# Editing a nanobody against a Clostridium DUF3850 protein

The target is a DUF3850 domain-containing protein from Clostridium, possibly shown here as a single domain.

Target sequence: MKKHELKLLIKYFKDVEQGRKTFELRKNDRDFQVGDTLILKEYHPGDTDYKDGIYIPAHYTNNETVKKIVYILQGGQCGLEEGYVILGIQ

The binder is a nanobody (VHH) that starts as: QVQLVESGGGLVQPRGSLRLSCAASGFLLIFDYISWYRQAPGKEREMVSTIDIFTSTINYSDSVKGRFTISRDNAKNTVYLHMNSLKPEDTAVYYCNAVDNWDDPWGQGTQVTVSS

Predicted complex (target, then binder):
Amino acid sequence: MKKHELKLLIKYFKDVEQGRKTFELRKNDRDFQVGDTLILKEYHPGDTDYKDGIYIPAHYTNNETVKKIVYILQGGQCGLEEGYVILGIQ
Amino acid sequence: QVQLVESGGGLVQPRGSLRLSCAASGFLLIFDYISWYRQAPGKEREMVSTIDIFTSTINYSDSVKGRFTISRDNAKNTVYLHMNSLKPEDTAVYYCNAVDNWDDPWGQGTQVTVSS
């Protein structure tokens, strides 16, 4: 059983953490297996929302959530390109 | 890794306009965010504009609001920065950046020079 540390954009973090988003589309660049653990690390892509326009660069927020791979849809089928996977997570 | 290529930079008079383009190589230019940054000589790179591709939410830095517009043509796999009412302080190298859950590629930049 392996542990995979992966970036997870902040816009998806709460939905994944709370179990509303139960899948992850990823490059198959790691040996993902059913039963492996994902450590999903929240990533902020940068922001111009401050009143004085100060740029905040992209960064990890130090929040993370842990999920288990329970299913894998391999690429090369159903419109999913070869080299990608959809990971079912819980 | 997807490669991004900017184009459309050049020399322009104050109050002039330019349109920058950011095109991608690769098969899946479906990023969560596409952004324009700029870097003037001796300054830090700053974000100019960003678009959340899935929600179409757009943000601009205060320095460019009302003058610059970001847009996307999904069929052409291209994002634009429409720059109007250009000022000398807009002189910079402009970079395209894209971000998703696994990649954050940058282009090589295109020079914009605004001079009298």

Numbering runs sequentially along each chain and follows no antibody scheme. The site on the target includes strand residues K7, L8, L9, E24, L25, R26, K27, Y43 and Y84, helix residues K11 and Y12, and loop residues P45 to T48, Y50 and Y55.

All structures and binding outcomes here are computed predictions, not measurements. Each candidate is made from, and compared with, the best design so far, called the parent.

## Candidate 1: D32→R, V99→W, N101→Y

In CDR1, binder D32 forms a salt bridge with target K11 and a hydrogen bond with Y12. In CDR3, V99 grazes target K7, L9, Y43 and P45, while N101 nestles against target L8, L9, Y12 and R26. Do these edits strengthen or weaken the complex?

Result: They are predicted to weaken it greatly, and no reliable binding pose emerges. Arginine would put a positive charge beside target K11, and the aromatic rings may crowd the site, but these effects cannot be separated.

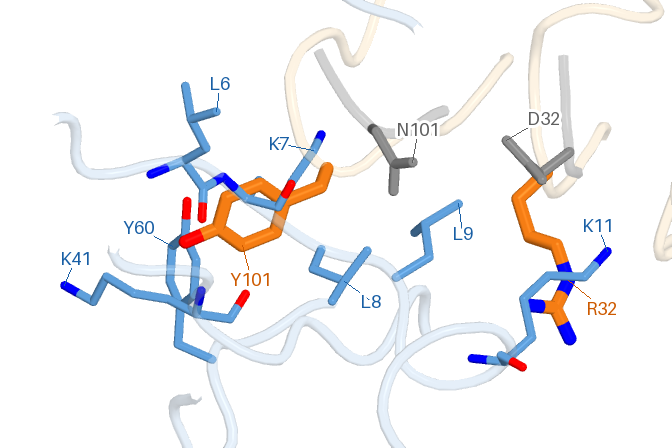
N101→Y and D32→R laid onto the parent's pose, with old side chains gray, new ones orange, and target residues including K7, L8, L9 and K11 blue. The close-ups each come from a single predicted structure, whose polar contacts are dashed; the text counts only contacts that most of the models share.

## Candidate 2: V99→P

Binder V99 makes only light contact with target K7, L9, Y43 and P45. Is proline likely to reinforce the interaction?

Result: No, the prediction is that it is severely undermined, with no dependable placement of the binder. Proline restricts the backbone and removes its amide hydrogen, which may distort CDR3.

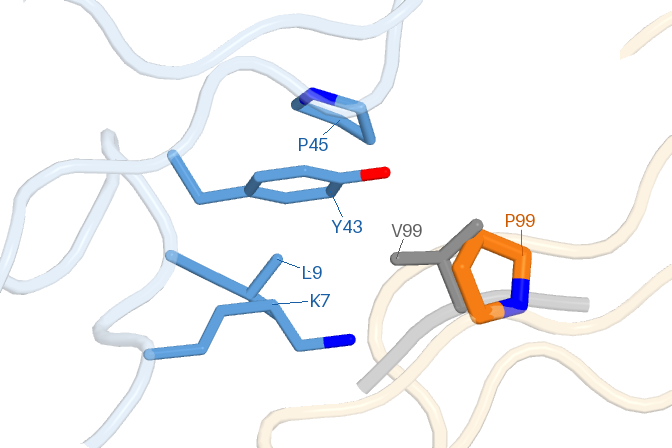
V99→P beside target K7, L9, Y43 and P45.

## Candidate 3: F27→Y, Y33→V, N59→D

In CDR1, binder F27 has no lasting target contact, whereas Y33 rests against target L9, K11 and P45. In CDR2, N59 brushes target T48. Does binding get worse or better?

Result: Much worse, by prediction, and the pose is uncertain. Losing the broad tyrosine ring is a plausible cause, though the other edits may contribute.

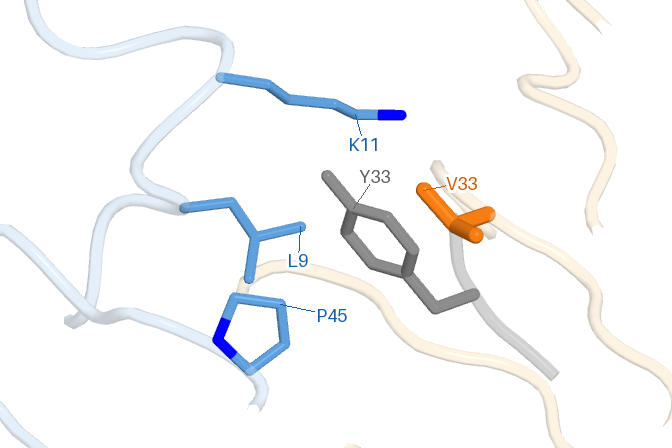
Y33→V beside target L9, K11 and P45.

## Candidate 4: N59→Q, V99→L, D104→A

These binder residues all touch lightly: N59 at target T48, V99 around target Y43 and P45, and D104, in CDR3, at target K7 and Y43. Do the edits make the binder stick better?

Result: No, predicted binding is far worse. Without a trustworthy pose, the contacts cannot show which edit is responsible.

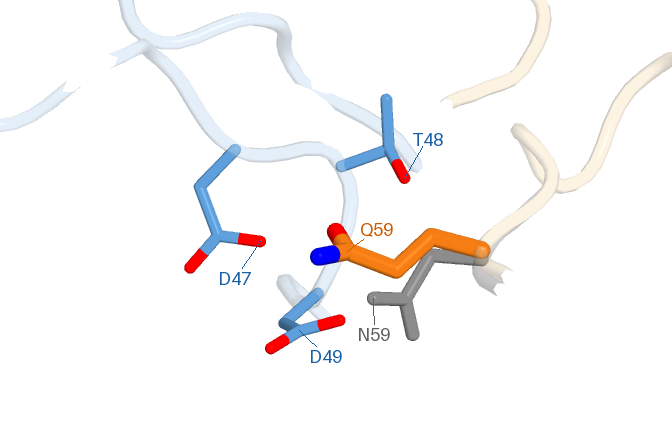
N59→Q laid onto the parent's pose, near target D47, T48 and D49.

## Candidate 5: Y33→Q

Binder Y33 lies against target L9, K11 and P45. Does glutamine here strengthen or weaken the complex?

Result: It weakens the modelled complex and leaves its arrangement in doubt. A flexible, polar side chain probably cannot replace the ring's flat surface against leucine, proline and the hydrocarbon stem of lysine.

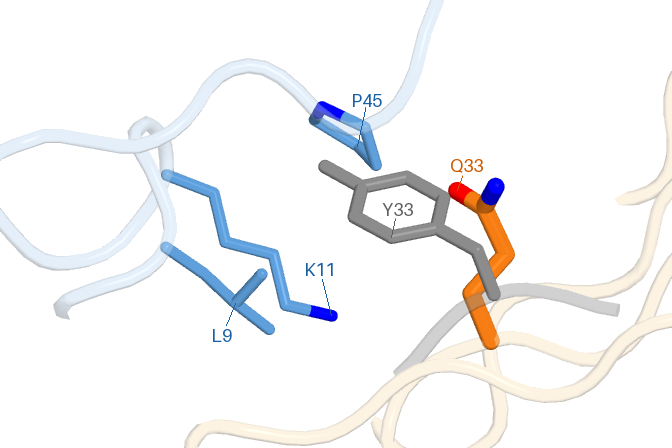
Y33→Q with target L9, K11 and P45.

## Candidate 6: F27→D, L28→M, D32→R

In CDR1, binder F27 and L28 make no consistent contact, while D32 pairs with target K11 and hydrogen-bonds to Y12. Are these edits likely to reinforce the interaction?

Result: No, it is expected to be badly undermined, and no clear pose is found. Both candidates carrying D32→R fare poorly, which fits repulsion from target K11, but neither isolates that edit.

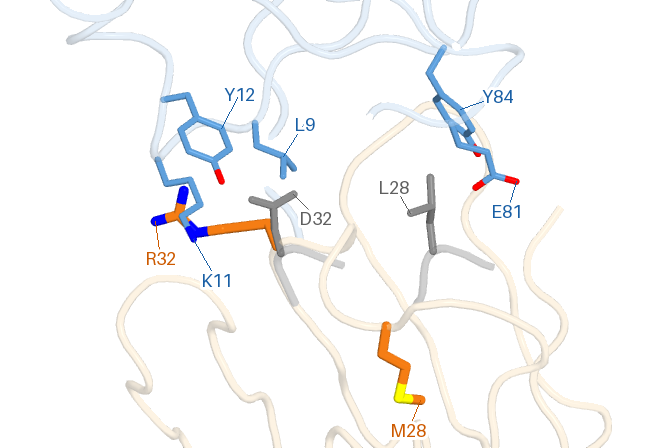
D32→R and L28→M laid onto the parent's pose, with target L9, K11, Y12, E81 and Y84.

## Candidate 7: F27→H, V99→W, D100→Y

Binder F27 has no regular partner, V99 skims the patch around target Y43 and P45, and D100, in CDR3, makes a backbone hydrogen bond to target K7. Is binding worse or better with this variant?

Result: Far worse in the prediction, which cannot settle on a pose. Adjacent large rings may be too much for this part of CDR3, although no single edit can be blamed.

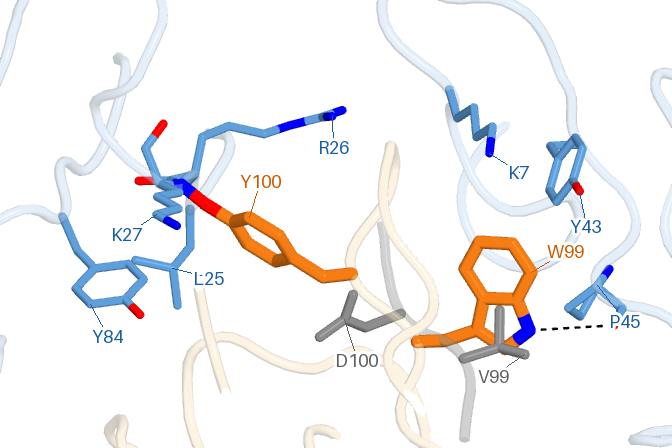
V99→W and D100→Y with target residues including K7, R26, Y43 and P45.

## Candidate 8: N101→H

Binder N101 sits among target L8, L9, Y12 and R26. Its side chain hydrogen-bonds to the backbone of L9, and its own backbone bonds to R26. Does histidine make the binder stick better?

Result: No, computed binding falls sharply, and the binder has no reliable position. The ring probably cannot reproduce the small amide's fit and hydrogen-bond geometry.

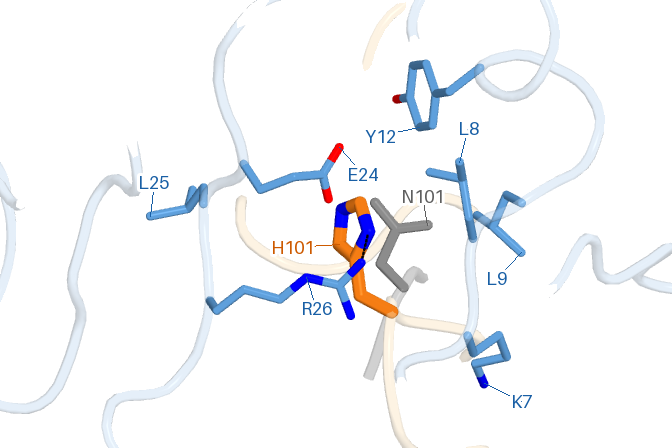
N101→H among target L8, L9, Y12 and R26.

## Candidate 9: N101→V

The amide of binder N101, which bonds to the backbone of target L9, gives way to a nonpolar side chain of similar size. Does this strengthen or weaken the complex?

Result: It is predicted to weaken it greatly, with no credible pose. Valine's side chain cannot hydrogen-bond, suggesting that compactness alone is not enough here.

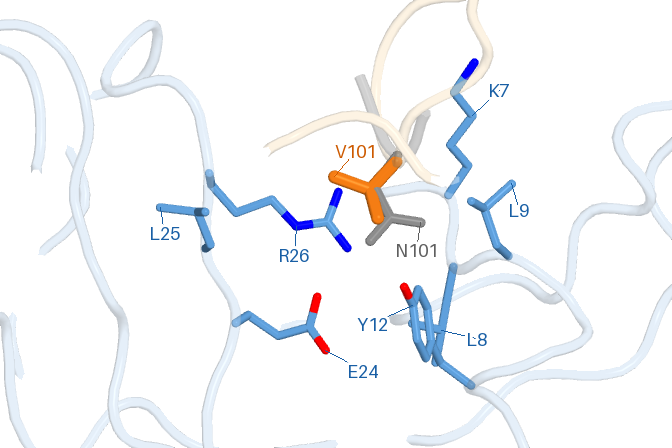
N101→V among target L8, L9, Y12 and R26.

## Candidate 10: V99→I

Binder V99 only just reaches target K7, L9, Y43 and P45. Is isoleucine likely to reinforce the interaction?

Result: Yes, the modelled interaction is reinforced, and this candidate becomes the parent. Binder I99 now sits snugly against target Y43 and P45. Isoleucine keeps valine's branching next to the backbone and adds a carbon, probably filling a small hydrophobic gap without reshaping the loop.

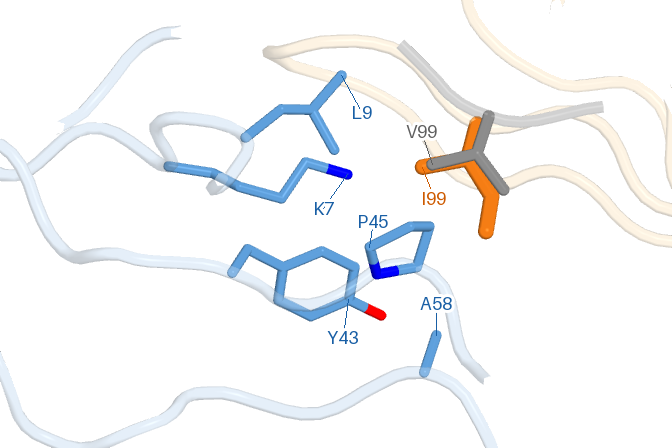
V99→I beside target K7, L9, Y43, P45 and A58.

## Candidate 11: F27→M, D32→Y, I99→Y

Binder F27 lacks a stable contact, D32 bonds with target K11 and Y12, and I99 leans on target Y43 and P45. Does binding get worse or better?

Result: Much worse, the prediction suggests, and the pose is unresolved. Tyrosine at 32 cannot keep the salt bridge, and at 99 it may be too bulky. Either could contribute.

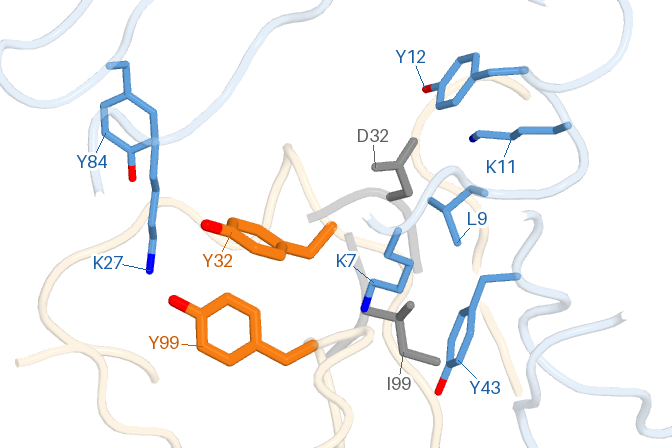
D32→Y and I99→Y laid onto the parent's pose, with target residues including L9, K11, Y12 and Y43.

## Candidate 12: N101→Q

Binder N101 contacts target L8, L9, Y12 and R26, with hydrogen bonds to L9 and R26. Does a longer amide make the binder stick better?

Result: No, predicted binding is worse. Q101 keeps those contacts and adds a hydrogen bond to target E24. In the framework, however, binder R45 and E46 lose contacts with target Y55, and binder M47 loses target D47. The extra length may shift the whole nanobody, so that a local gain carries a distant cost.

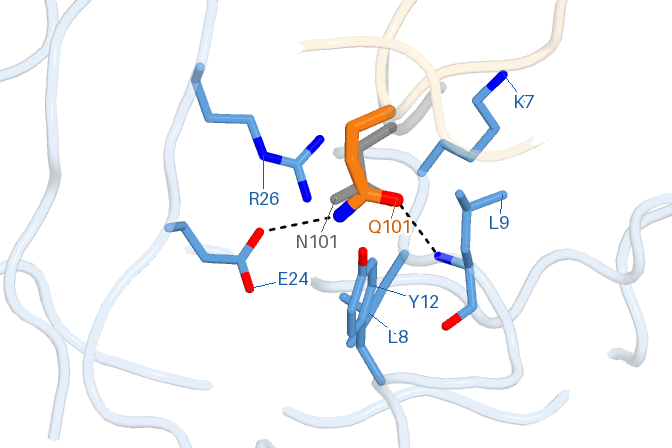
N101→Q with target L8, L9, Y12, E24 and R26.

## Candidate 13: D100→T

Binder D100 holds target K7 through a backbone hydrogen bond. Does threonine strengthen or weaken the complex?

Result: It does neither appreciably in the prediction, so the parent stays. The backbone bond survives, and binder D104 gains a salt bridge with target K7. Meanwhile binder M47 loses its packing with target G46 and D47, as does binder I99 with target Y43. These changes may cancel out.

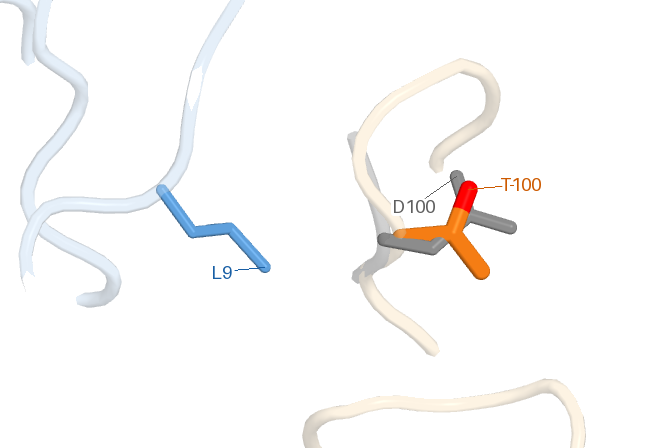
D100→T near target L9.

## Candidate 14: D100→E

This edit keeps the charge of binder D100, whose backbone bonds to target K7, and lengthens the side chain. Is the interaction likely to be reinforced?

Result: No, it is predicted to be severely undermined, with no firm pose to explain why. The longer acid may disturb CDR3 or place its charge unfavorably.

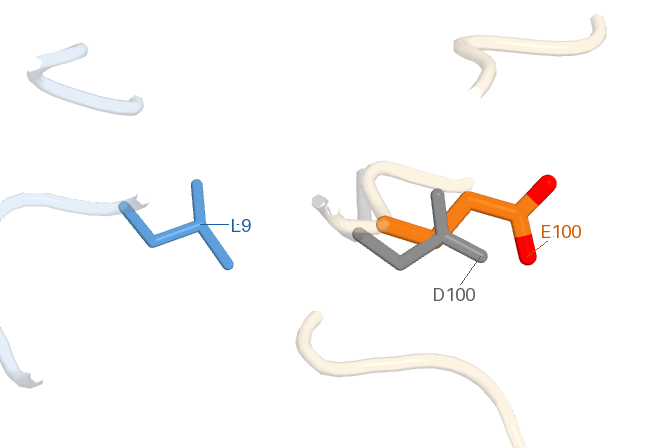
D100→E near target L9.

## Candidate 15: I99→E

Binder I99 presses against target Y43 and P45. Is binding worse or better with glutamate?

Result: Far worse, as computed, and the binder cannot be placed with confidence. Burying a carboxylate against these largely nonpolar surfaces would probably strip away its water with little in return.

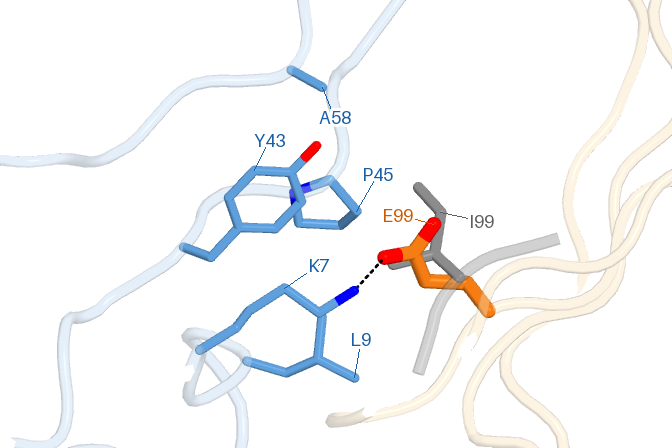
I99→E beside target K7, L9, Y43, P45 and A58.

## Candidate 16: D100→N

Binder D100, with its backbone bond to target K7, becomes a neutral residue of nearly the same shape. Does the binder stick better?

Result: Yes, predicted binding improves greatly, and the new parent carries both I99 and N100. The backbone bond remains, but binder D103 loses its salt bridge with target K27 and its backbone bond to target K7. Binder R45 also loses its backbone bond to target Y55.

The contacts therefore do not explain the gain. Removing the charge while keeping aspartate's shape may suit the loop. Neutrality alone seems insufficient, since threonine brings no improvement.

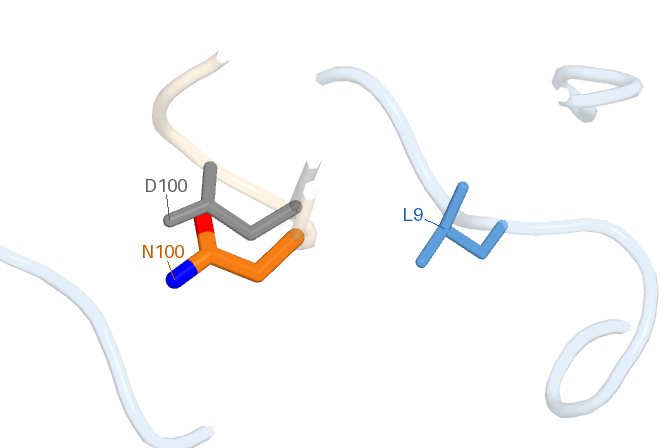
D100→N near target L9.

## Candidate 17: L29→S

Binder L29, in CDR1, has no persistent contact with the target. Does serine strengthen or weaken the complex?

Result: Neither, with predicted binding about level, and the parent is kept. S29 also has no regular partner, which probably explains the indifference.

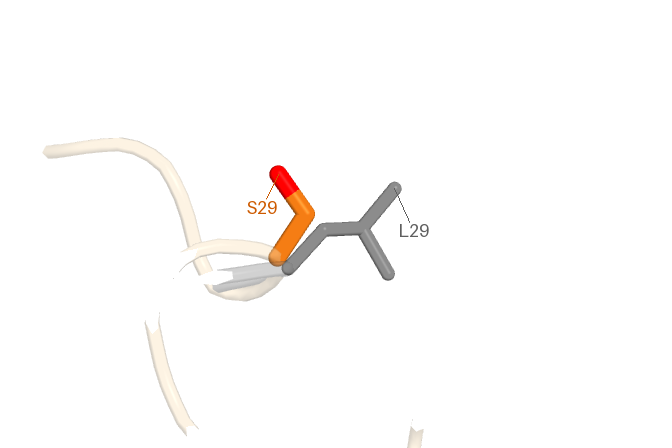
L29→S, with no target residue close enough to draw.

## Candidate 18: D52→T

Binder D52, in CDR2, forms a salt bridge with target K11. Is threonine likely to reinforce the interaction?

Result: No, the modelled interaction is undermined. T52 merely grazes target K11, and the missing charge pair is the likely reason.

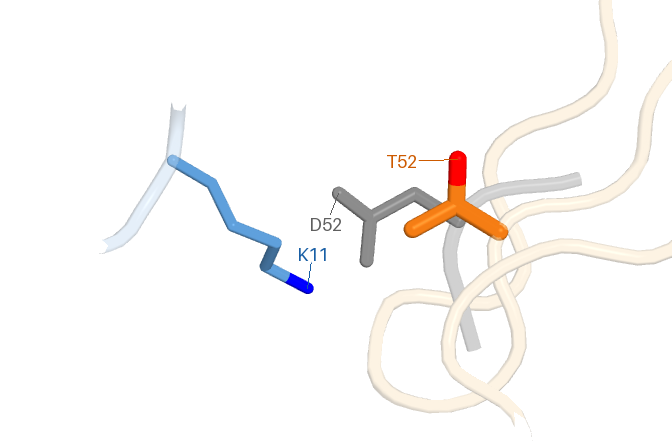
D52→T beside target K11.

## Candidate 19: L29→S, I34→V, I58→K

Binder L29 and I34, in CDR1, and I58, in CDR2, all lack sustained target contacts. Does binding get worse or better?

Result: Better, by prediction, and all three edits are carried forward. None of the new residues engages the target consistently, so the contacts offer no explanation. L29→S alone changes little, which points to the other edits or the combination, perhaps acting through loop shape or overall charge.

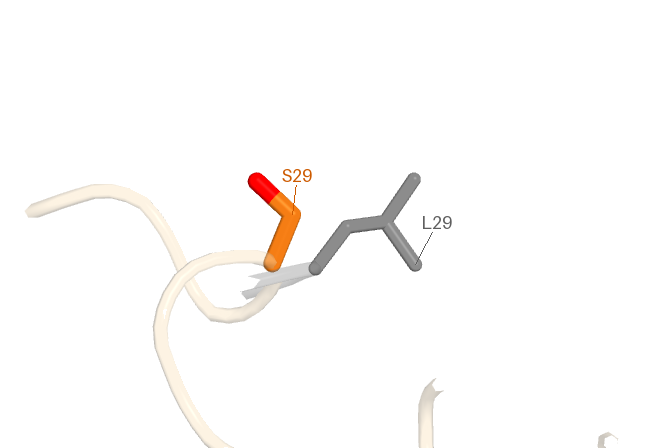
L29→S, shown without target residues because none is near enough.

## The final design

Candidate 19 is the best overall, carrying L29→S, I34→V, I58→K, V99→I and D100→N. It is predicted to bind far better than the starting design, and its interface is modelled with confidence.

Final sequence: QVQLVESGGGLVQPRGSLRLSCAASGFLSIFDYVSWYRQAPGKEREMVSTIDIFTSTKNYSDSVKGRFTISRDNAKNTVYLHMNSLKPEDTAVYYCNAINNWDDPWGQGTQVTVSS

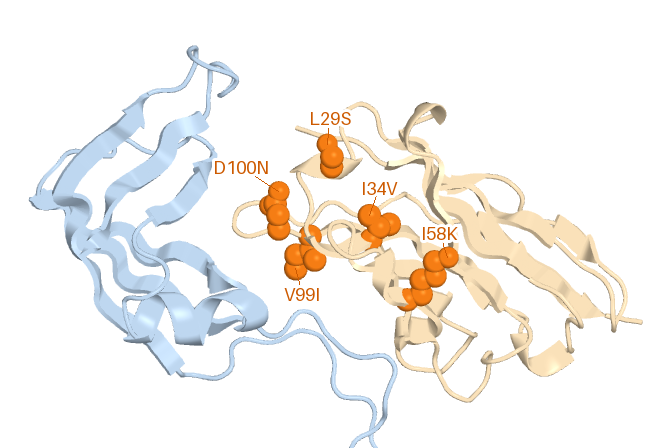
The whole final complex, with the target pale blue, the binder pale orange, and side chains that differ from the start as orange spheres.

## What this target wants from a binder

The predictions favor a closely fitted CDR3. Binder position 99 does best with isoleucine against target L9, Y43 and P45. Position 100 prefers the short, neutral asparagine, and position 101 favors asparagine bonding to the backbone of target L9.

Around target K11, they favor acidic residues at binder positions 32 and 52, with tyrosine at 33 covering K11 and P45. Single edits support D52 and Y33, while the case for D32 rests on its contacts and on combined edits.

Binder W102 lies against target L25, R26, K27 and Y84, and framework residues E46, M47 and S61 meet the target loop spanning G46 to Y55. These positions also carry the modelled interface, though alternatives are untested.

The predictions disfavor proline or glutamate at binder position 99, glutamate at 100, histidine, valine or glutamine at 101, and removal of the ring at 33 or the acid at 52. Large aromatics at 99 to 101, leucine at 99, and arginine or tyrosine at 32 also deserve caution, although they appear only alongside other edits.